The binder in this exercise covers a mixed surface on an ASCH domain-containing protein from Micrococcaceae, where short strands and neighbouring loops present nonpolar side chains among charged ones. It is a nanobody of 123 residues with three binding loops, CDR1, CDR2 and CDR3. Every structure and every shift in binding described here is a computed prediction, with no measurement to confirm it.

Target sequence: MTLLPDTYFYPDAQGRRILRFNKRYHDAVMSGEKTTTIRWDEPVEAGQATFVFEDHPEFAHVEGEIISVGQTRLQDLDDEHARGLKAHYPLMPEDAVLSHVSFRVHAAR

Starting nanobody: QVQLQESGGGLVQAGGSLRLSCAASGQFVGLYPMGWFRQAPGKEREFVALINWTGRSTYYADSVQGRFTISRDNAETTVYLQMNSLKPEDTAVYYCAALWGPPDTDSEAYDYWGQGTQVTVSS

This is the structural model for those sequences.
């Protein structure tokens, strides 16, 4: 029995692993310029995924693959990168453990 | 887009309990952080509680910590607020809200709002 088969859960949602992006990253993700992302408080697992962009969920999603997921600590990032993440995640603690996610979009077929 | 509908408000004596529900509908609604805010007459809307869509992390205002519990059932796309040990100062209209982005306690970060449900706590 699937735990929650009709939800958008990560992981194992019937090939519906979902990775959310702000709409500003749509072009960079689609072009292959952006192939990594760092996440806090978001379970992510390797495998096939749907990438969903804010503000246009029915028009702005694409199929792809999460290639690998590693861990990193906020305190191990350089100051500029850490500052950007702290601004993005207003509730993130200083001792946060983050997921470093590698991914690719599938070419349209 | 996202539509939110609160229920479960009412009149309760101090020390009592209520459970509020927020039914959410819309595409990808299970991917939205969701929270509860409240507004008493003549006051600004204030944060009560929120739950992230992913890891189910929860956050509470200091005034309700230990008394209120937020939870989520993504199979039904419903968020709940269990309110225990209610006090007269909890009297307010309670609003459910959702945002597309990282969870936030600032009401201005939320894009979608319900119409609110009245909670009245009598002494």
């Amino acid at each position: 029995m699937t735990l929650l088969p009709d939800t958008y859960f990560y992981p194992d949602a019937q090939g519906r692993r979902i990775l959310r992006f702000n709409k500003r990253y749509h072009d960079a993700v689609m072009s292959g310029e952006k192939t990594t992302t760092i996440r806090w408080d978001e379970p992510v697992e390797a495998g096939q995924a749907t990438f969903v962009f804010e503000d246009h969920p029915e028009f702005a999603h694409v199929e792809g693959e999460i290639i690998s997921v590693g861990q990193t600590r906020l305190q191990d990032l350089d100051d500029e990168h850490a500052r950007g993440l702290k601004a993005h995640y207003p509730l993130m603690p200083e001792d946060a453990v983050l997921s470093h996610v590698s991914f690719r979009v599938h070419a349209a077929r | 887009q996202v539509q939110l509908q609160e229920s479960g408000g009412g009149l309760v004596q101090a020390g009592g309990s209520l459970r509020l529900s927020c039914a959410a509908s819309g595409q990808f609604v299970g991917l939205y952080p969701m929270g509860w805010f409240r507004q008493a007459p003549g006051k600004e809307r204030e944060f009560v509680a929120l739950i992230n869509w992913t890891g189910r992390s929860t956050y509470y205002a200091d005034s309700v910590q230990g008394r209120f519990t937020i939870s989520r059932d993504n199979a039904e796309t419903t968020v709940y607020l269990q309110m225990n040990s209610l006090k007269p100062e909890d009297t307010a209209v309670y609003y459910c809200a959702a945002l597309w982005g990282p969870p936030d306690t600032d009401s201005e970060a939320y894009d979608y709002w319900g119409q609110g449900t009245q909670v009245t706590v009598s002494s």

Numbering runs sequentially along each chain and follows no antibody scheme. At the start, CDR1 lies over target Ile18, Arg20 and Val52, CDR2 meets the target loop from Asp41 to Pro43, and CDR3 reaches from target Arg20 and Glu54 across to Pro90. Each round alters the nanobody and is compared with the best design so far.

Problem: Explain whether changing asparagine 52 to tyrosine in CDR2 gains or loses predicted affinity.

Solution: It loses a great deal. Binder Asn52 hydrogen-bonds to target Asp41, including its backbone, whereas the variant cannot be placed reliably on the target. The ring may be too bulky for this spot. The starting design stays.

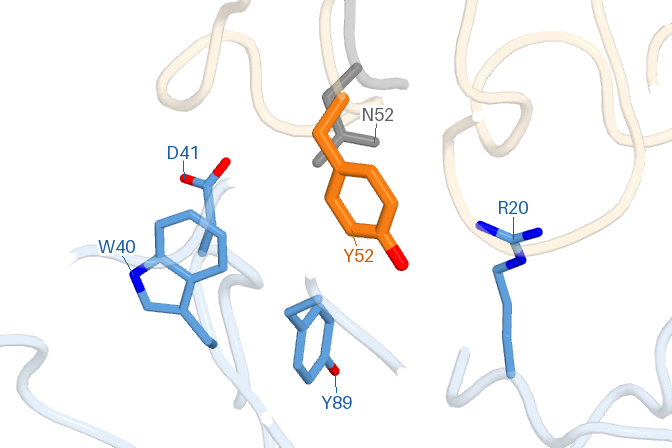
Asparagine 52 to tyrosine near target Arg20, Trp40 and Asp41, with the old side chain gray, the new one orange and target residues blue. Dashes in these pictures mark polar contacts in a single prediction; the discussion ignores those that don't recur across predictions.

Problem: Briefly, what do glycine 101 to lysine and proline 103 to tyrosine, both in CDR3, do to predicted binding?

Solution: They impair it severely. Binder Gly101 skims target Arg20 and Glu54, and binder Pro103 skims target Pro90 and Leu91. No dependable complex emerges with the replacements. Glycine and proline often shape loops, so CDR3 may be distorted, but neither change can be singled out. Both are dropped.

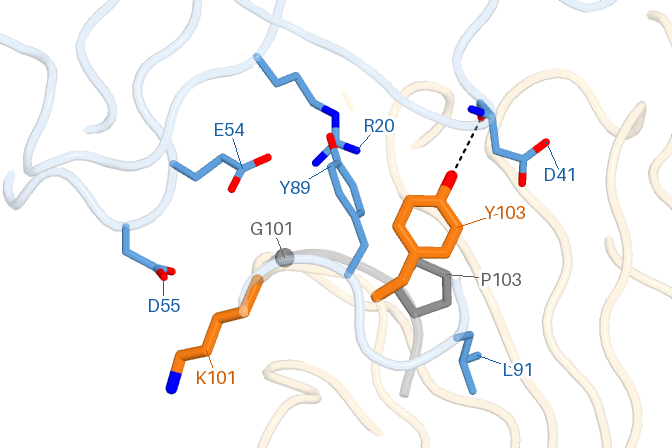
Glycine 101 to lysine and proline 103 to tyrosine, with target Arg20, Glu54, Tyr89 and Leu91.

Problem: Do serine 57 to histidine in CDR2 and threonine 105 to leucine in CDR3 compromise modelled recognition of the target?

Solution: Probably, yes. Binder Ser57 hydrogen-bonds to target Asp41, and binder Thr105 grazes target Leu91. The variant's placement is uncertain, so its contacts cannot explain the result, though losing serine's bond is one possibility. Neither change is kept.

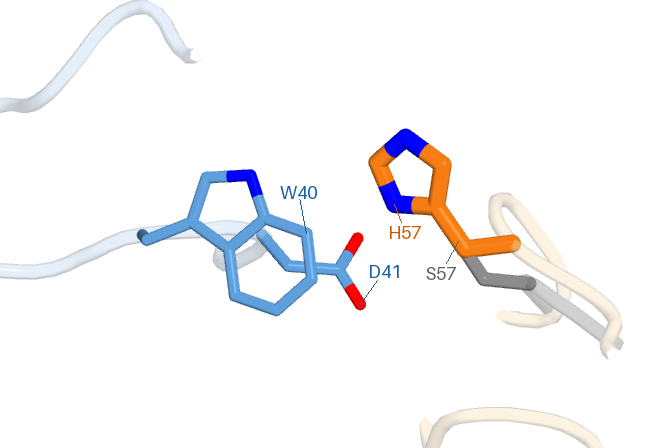
Serine 57 to histidine beside target Trp40 and Asp41.

Problem: May I ask whether tyrosine 59 to tryptophan in CDR2 reduces the binder's predicted hold?

Solution: No, the predicted hold becomes firmer. Tyrosine rests against target Leu91, and tryptophan keeps that contact while also reaching target Trp40. Its broader ring plausibly buries more nonpolar surface between the two loops. Binder Trp59 is carried forward.

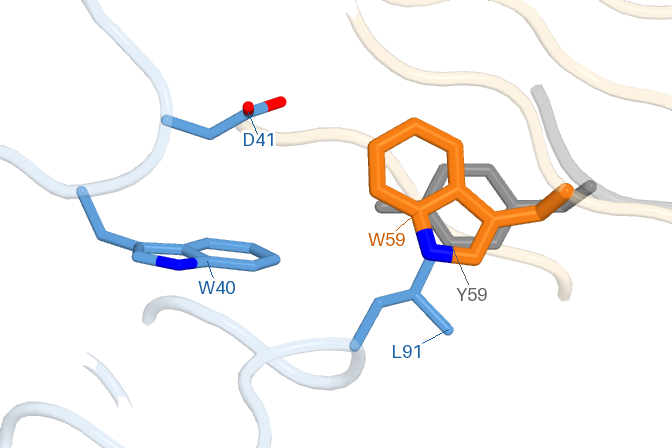
Tyrosine 59 to tryptophan with target Trp40, Asp41 and Leu91.

Problem: Explain whether arginine 56 to tyrosine in CDR2 raises or lowers computed affinity.

Solution: It lowers it. Both side chains lie against target Pro43, and the binder settles differently with tyrosine. The ring finds no new partner, but the contacts leave the loss unexplained. Binder Arg56 stays.

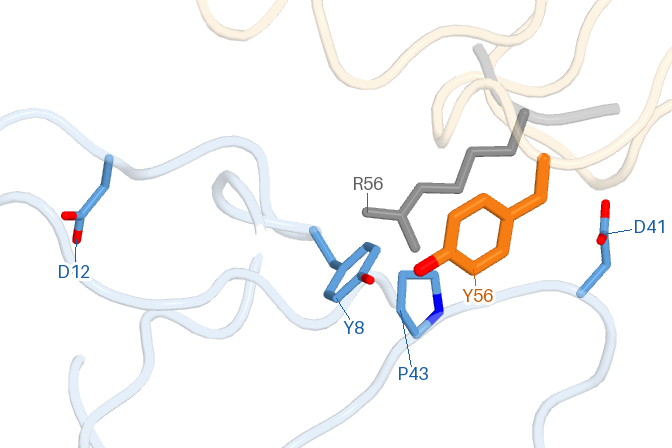
Arginine 56 to tyrosine near target Asp41 and Pro43.

Problem: In brief, how do proline 33 to threonine in CDR1 and aspartate 104 to asparagine in CDR3 affect predicted binding?

Solution: They improve it. Local contacts are much as before, with position 33 brushing target Arg20 and position 104 against target Pro90. The binder repositions, however: its Phe28 meets target Ala60, its Trp53 meets target Ile18 and its Tyr112 hydrogen-bonds to target Asp55, while its Thr54 leaves target Pro43. A freer backbone or the removal of a negative charge could be responsible. Both changes are kept, and the credit cannot be divided.

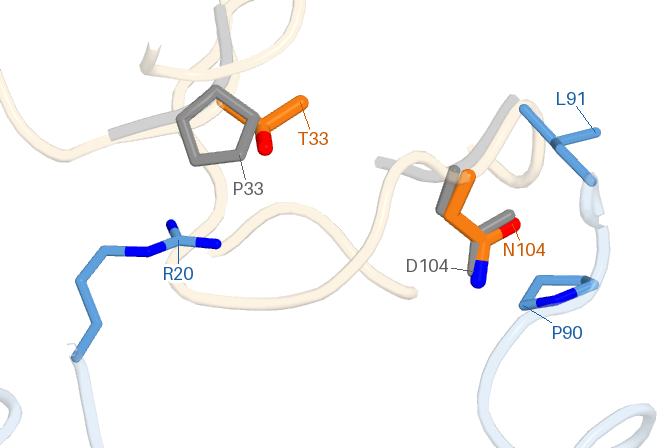
Proline 33 to threonine and aspartate 104 to asparagine, with target Arg20, Pro90 and Leu91.

Problem: Is modelled recognition compromised by valine 29 to isoleucine in CDR1 together with glycine 101 to alanine in CDR3?

Solution: No, it is essentially unaffected. Isoleucine reaches target Thr7 where valine has no lasting partner, and alanine skims target Arg20 as glycine does. The binder moves, losing the hydrogen bond from its Tyr32 to target Asp55 and the contact of its Thr105 with target Leu91. Gains and losses may cancel, and the pair is not adopted.

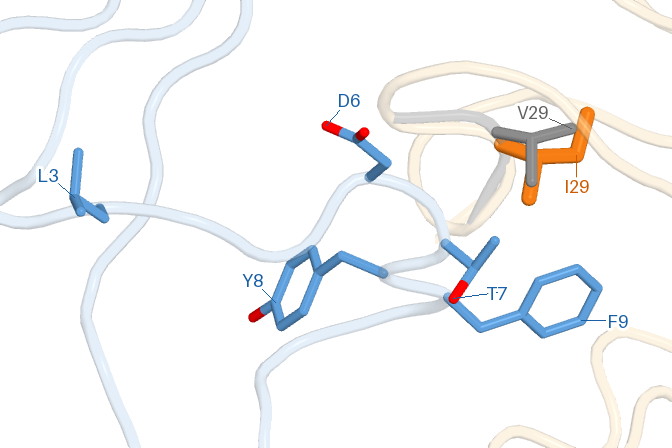
Valine 29 to isoleucine near target Thr7, Tyr8 and Phe9.

Problem: If you don't mind my asking, does tyrosine 112 to glycine in CDR3 loosen the predicted hold?

Solution: Yes, the predicted hold is reduced. Tyrosine hydrogen-bonds to target Asp55, which glycine has no side chain to reach. Binder Tyr32 also loses its bond to that aspartate, and new contacts from CDR1 to target Phe59 evidently do not compensate. Binder Tyr112 seems to steady this edge of the interface, and it stays.

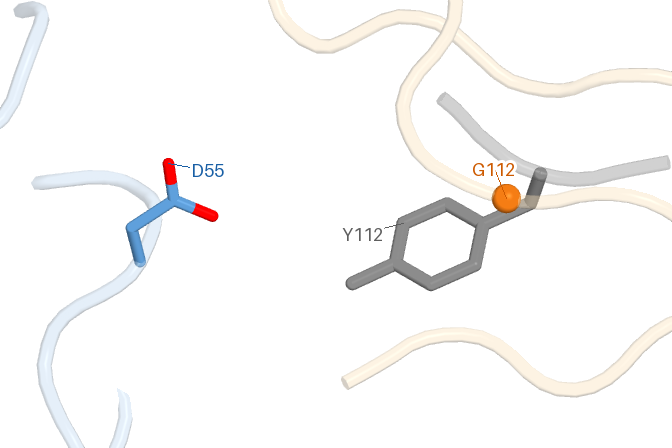
Tyrosine 112 to glycine beside target Asp55.

Problem: Explain whether the arginine 56 to valine variant gains or loses predicted affinity.

Solution: Neither; affinity is about conserved. In the best design so far this CDR2 arginine only grazes target Pro43, and valine touches target Thr2 instead. The positive charge appears dispensable, although the earlier tyrosine suggests that not every replacement suits. Valine is not carried forward.

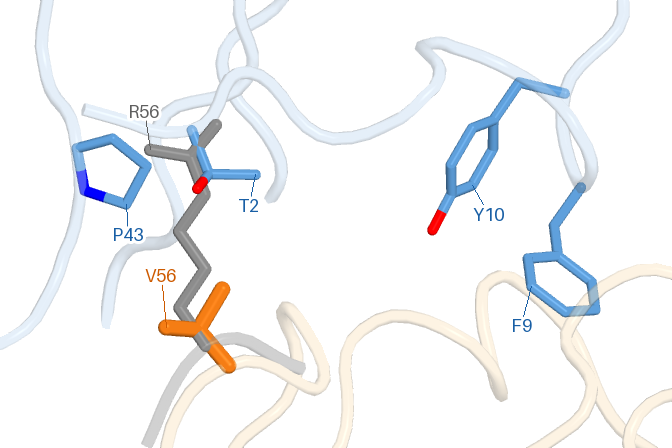
Arginine 56 to valine with target Thr2, Tyr10 and Pro43.

Problem: Briefly, what happens to computed binding with glutamine 27 to leucine in CDR1 and tryptophan 100 to methionine in CDR3?

Solution: It is badly impaired. Leucine trades a faint touch on target Ala60 for contact with target Phe59. Methionine keeps target Val52 and Glu54 but loses tryptophan's contact with target Arg20 and its hydrogen bond to the backbone of target Phe21. The binder slips, also breaking bonds to target Asp55 and the Asp41 backbone. The missing indole ring is the likelier cause, though this pair cannot prove it. Both changes are discarded.

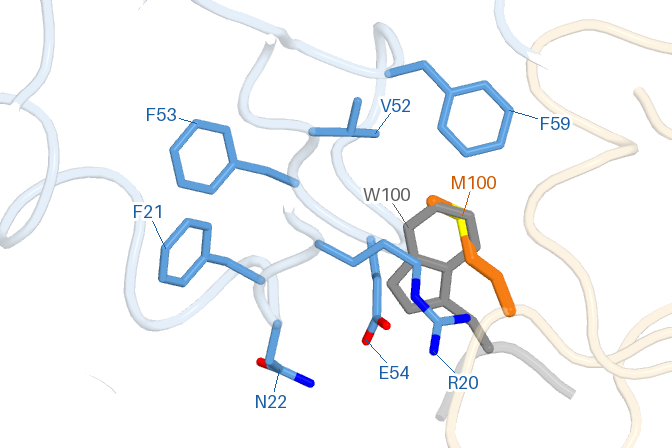
Tryptophan 100 to methionine among target Arg20, Phe21, Val52 and Glu54.

Problem: Do asparagine 52 to lysine in CDR2 and aspartate 111 to histidine in CDR3 compromise predicted recognition?

Solution: Yes, severely. Lysine keeps the hydrogen bond to the backbone of target Asp41 and adds a salt bridge with that residue. Histidine removes a negative charge near target Glu54 and brushes target Asp55. Both look attractive, yet the binder shifts, its Trp100 losing the bond to target Phe21 and its Tyr32 the bond to target Asp55. Better charge pairing apparently cannot make up for a disturbed fit. Neither change is kept.

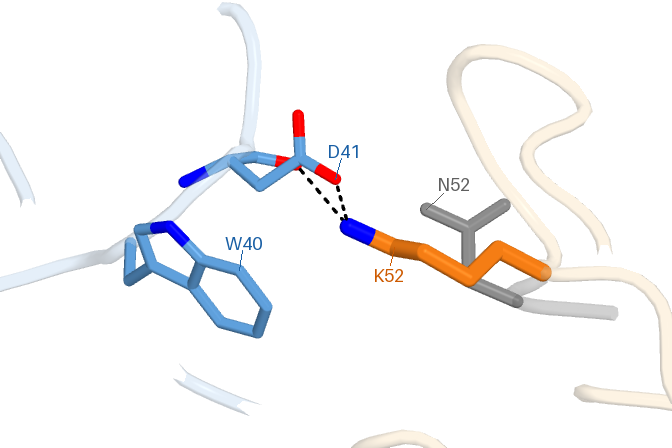
Asparagine 52 to lysine beside target Trp40 and Asp41.

Problem: Might I ask whether asparagine 104 to glutamine in CDR3 weakens the modelled hold?

Solution: No, the modelled hold is about the same. Asparagine sits against target Pro90, while the longer glutamine only skims Pro90 and Leu91, and binder Thr54 regains target Pro43. Either neutral amide seems acceptable. Binder Asn104 stays.

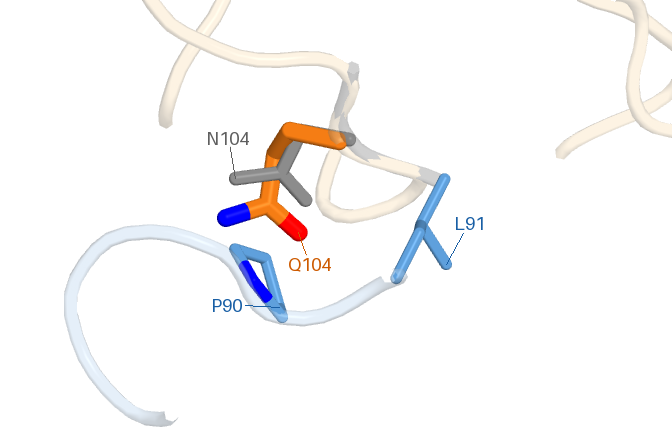
Asparagine 104 to glutamine with target Pro90 and Leu91.

Problem: Explain whether phenylalanine 28 to leucine in CDR1, with asparagine 52 to threonine in CDR2, gains or loses predicted affinity.

Solution: It gains. Leucine keeps target Val52 and exchanges target Ala60 and His61 for Tyr8. Threonine gives up the hydrogen bond to the backbone of target Asp41 and only grazes that residue. As the binder resettles, its Leu31 trades packing with target Arg20 for Tyr10, and its Arg56 nears the like-charged target Arg16. Smaller side chains may allow a better seat, though neither is tested alone. Both are carried forward.

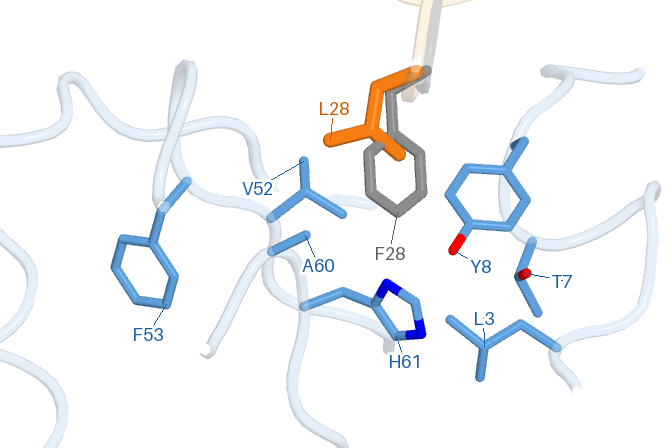
Phenylalanine 28 to leucine among target Tyr8, Val52, Ala60 and His61.

Problem: In short, what does tryptophan 100 to glutamine in CDR3 do to predicted binding?

Solution: It impairs it greatly. Tryptophan lies against target Arg20, Val52 and Glu54, with hydrogen bonds to Arg20 and the Phe21 backbone. Glutamine retains only Glu54, and the binder drifts. Read alongside the methionine round, this suggests the site needs both a broad ring and a hydrogen-bond donor, which neither flexible replacement combines. Binder Trp100 stays.

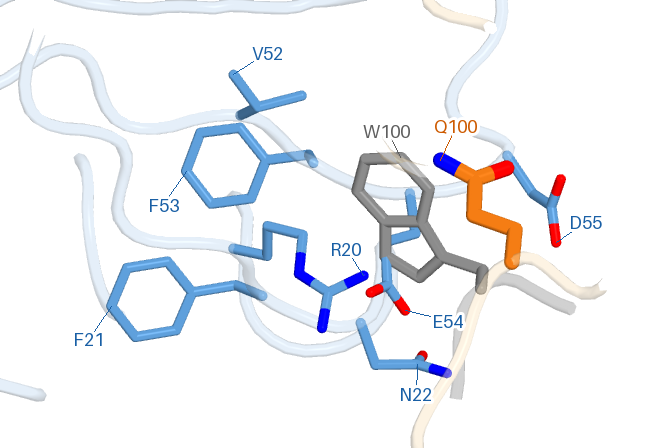
Tryptophan 100 to glutamine among target Arg20, Phe21, Val52 and Glu54.

Problem: Does leucine 50 to tyrosine in CDR2 compromise computed recognition?

Solution: Yes, heavily. Binder Leu50 makes only light contact with target Leu91, yet the tyrosine variant finds no trustworthy binding position. A light contact need not mean spare room, and the ring may crowd the interface or nearby binder loops. Leucine is retained.

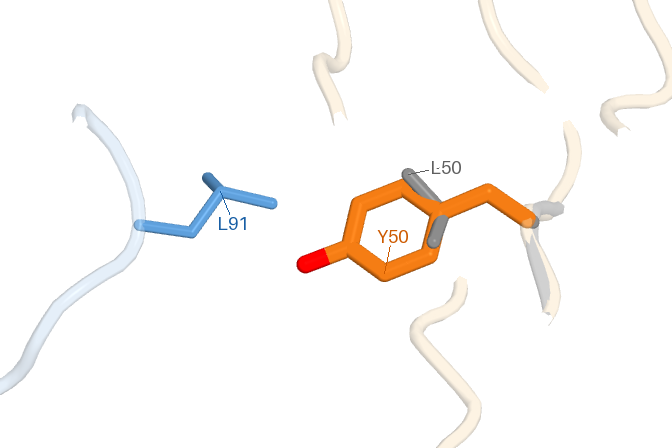
Leucine 50 to tyrosine near target Leu91, with the variant laid onto the earlier design's pose.

Problem: I hope you don't mind my asking, but does tryptophan 53 to histidine in CDR2 reduce the predicted hold?

Solution: Yes, it does. Tryptophan spans target Ile18, Arg20 and Glu42. Histidine keeps the latter two, meets target Tyr10 and hydrogen-bonds to Arg20, but loses Ile18. The large nonpolar face seems worth more than the new bond and the added outlying contacts with target Leu4 and Phe9. Binder Trp53 stays.

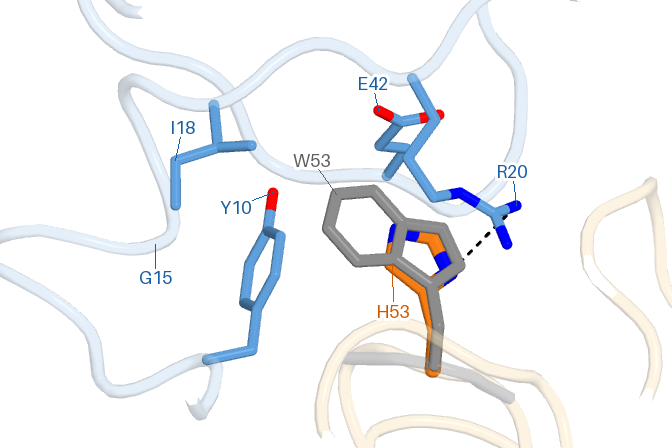
Tryptophan 53 to histidine with target Tyr10, Ile18, Arg20 and Glu42.

Problem: Explain whether leucine 31 to asparagine in CDR1 raises or lowers predicted affinity.

Solution: It lowers it sharply. The backbone hydrogen bond with target Arg20 survives, but leucine's contacts with target Tyr10 and Val52 vanish. The binder shifts, and its Trp53 leaves target Ile18. A polar amide probably suits this greasy patch poorly, and binder Leu31 stays.

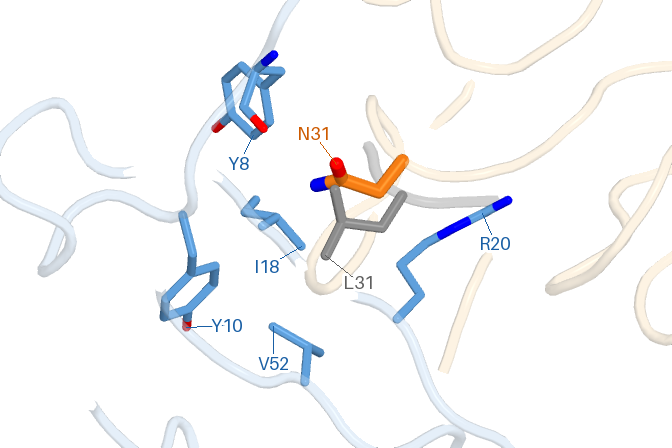
Leucine 31 to asparagine among target Tyr10, Ile18, Arg20 and Val52.

The best design overall combines tyrosine 59 to tryptophan, proline 33 to threonine, aspartate 104 to asparagine, phenylalanine 28 to leucine and asparagine 52 to threonine. It is predicted to bind far better than the starting nanobody, and its interface is modelled with confidence.

Final nanobody: QVQLQESGGGLVQAGGSLRLSCAASGQLVGLYTMGWFRQAPGKEREFVALITWTGRSTWYADSVQGRFTISRDNAETTVYLQMNSLKPEDTAVYYCAALWGPPNTDSEAYDYWGQGTQVTVSS

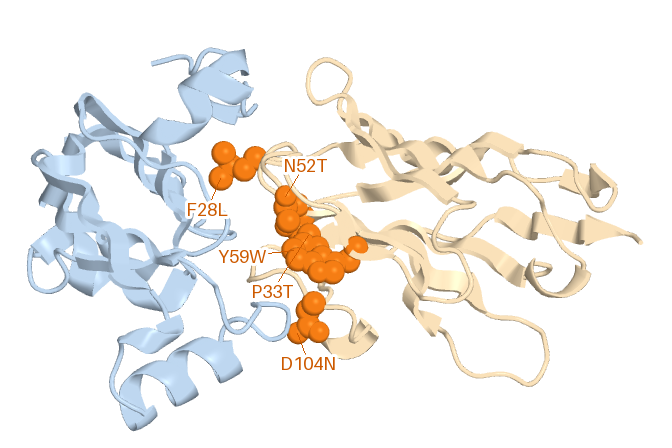
The whole final complex, with the target pale blue, the binder pale orange and side chains that differ from the start as orange spheres.

For this target, the predictions favor broad nonpolar contacts supported by well-placed hydrogen bonds. Binder Trp100 is central, covering target Arg20, Val52 and Glu54 and bonding to the Phe21 backbone. Tryptophan is also preferred at binder position 53, over target Ile18, and at 59, across target Trp40 and Leu91. Binder Leu31 supplies a hydrophobic side chain for target Tyr10 and Val52, with Leu28 fitting alongside. At the edges, binder Tyr112 and Tyr32 bond to target Asp55 and binder Ser57 to target Asp41, while a neutral amide serves at binder position 104.

The predictions argue against tyrosine at binder positions 50, 52 and 56, against smaller or polar replacements at 31, 53 and 100, and against stripping the side chain from 112. Position 52 appears to suit something compact. They also discourage accepting a new salt bridge or outlying contact at the expense of the central fit.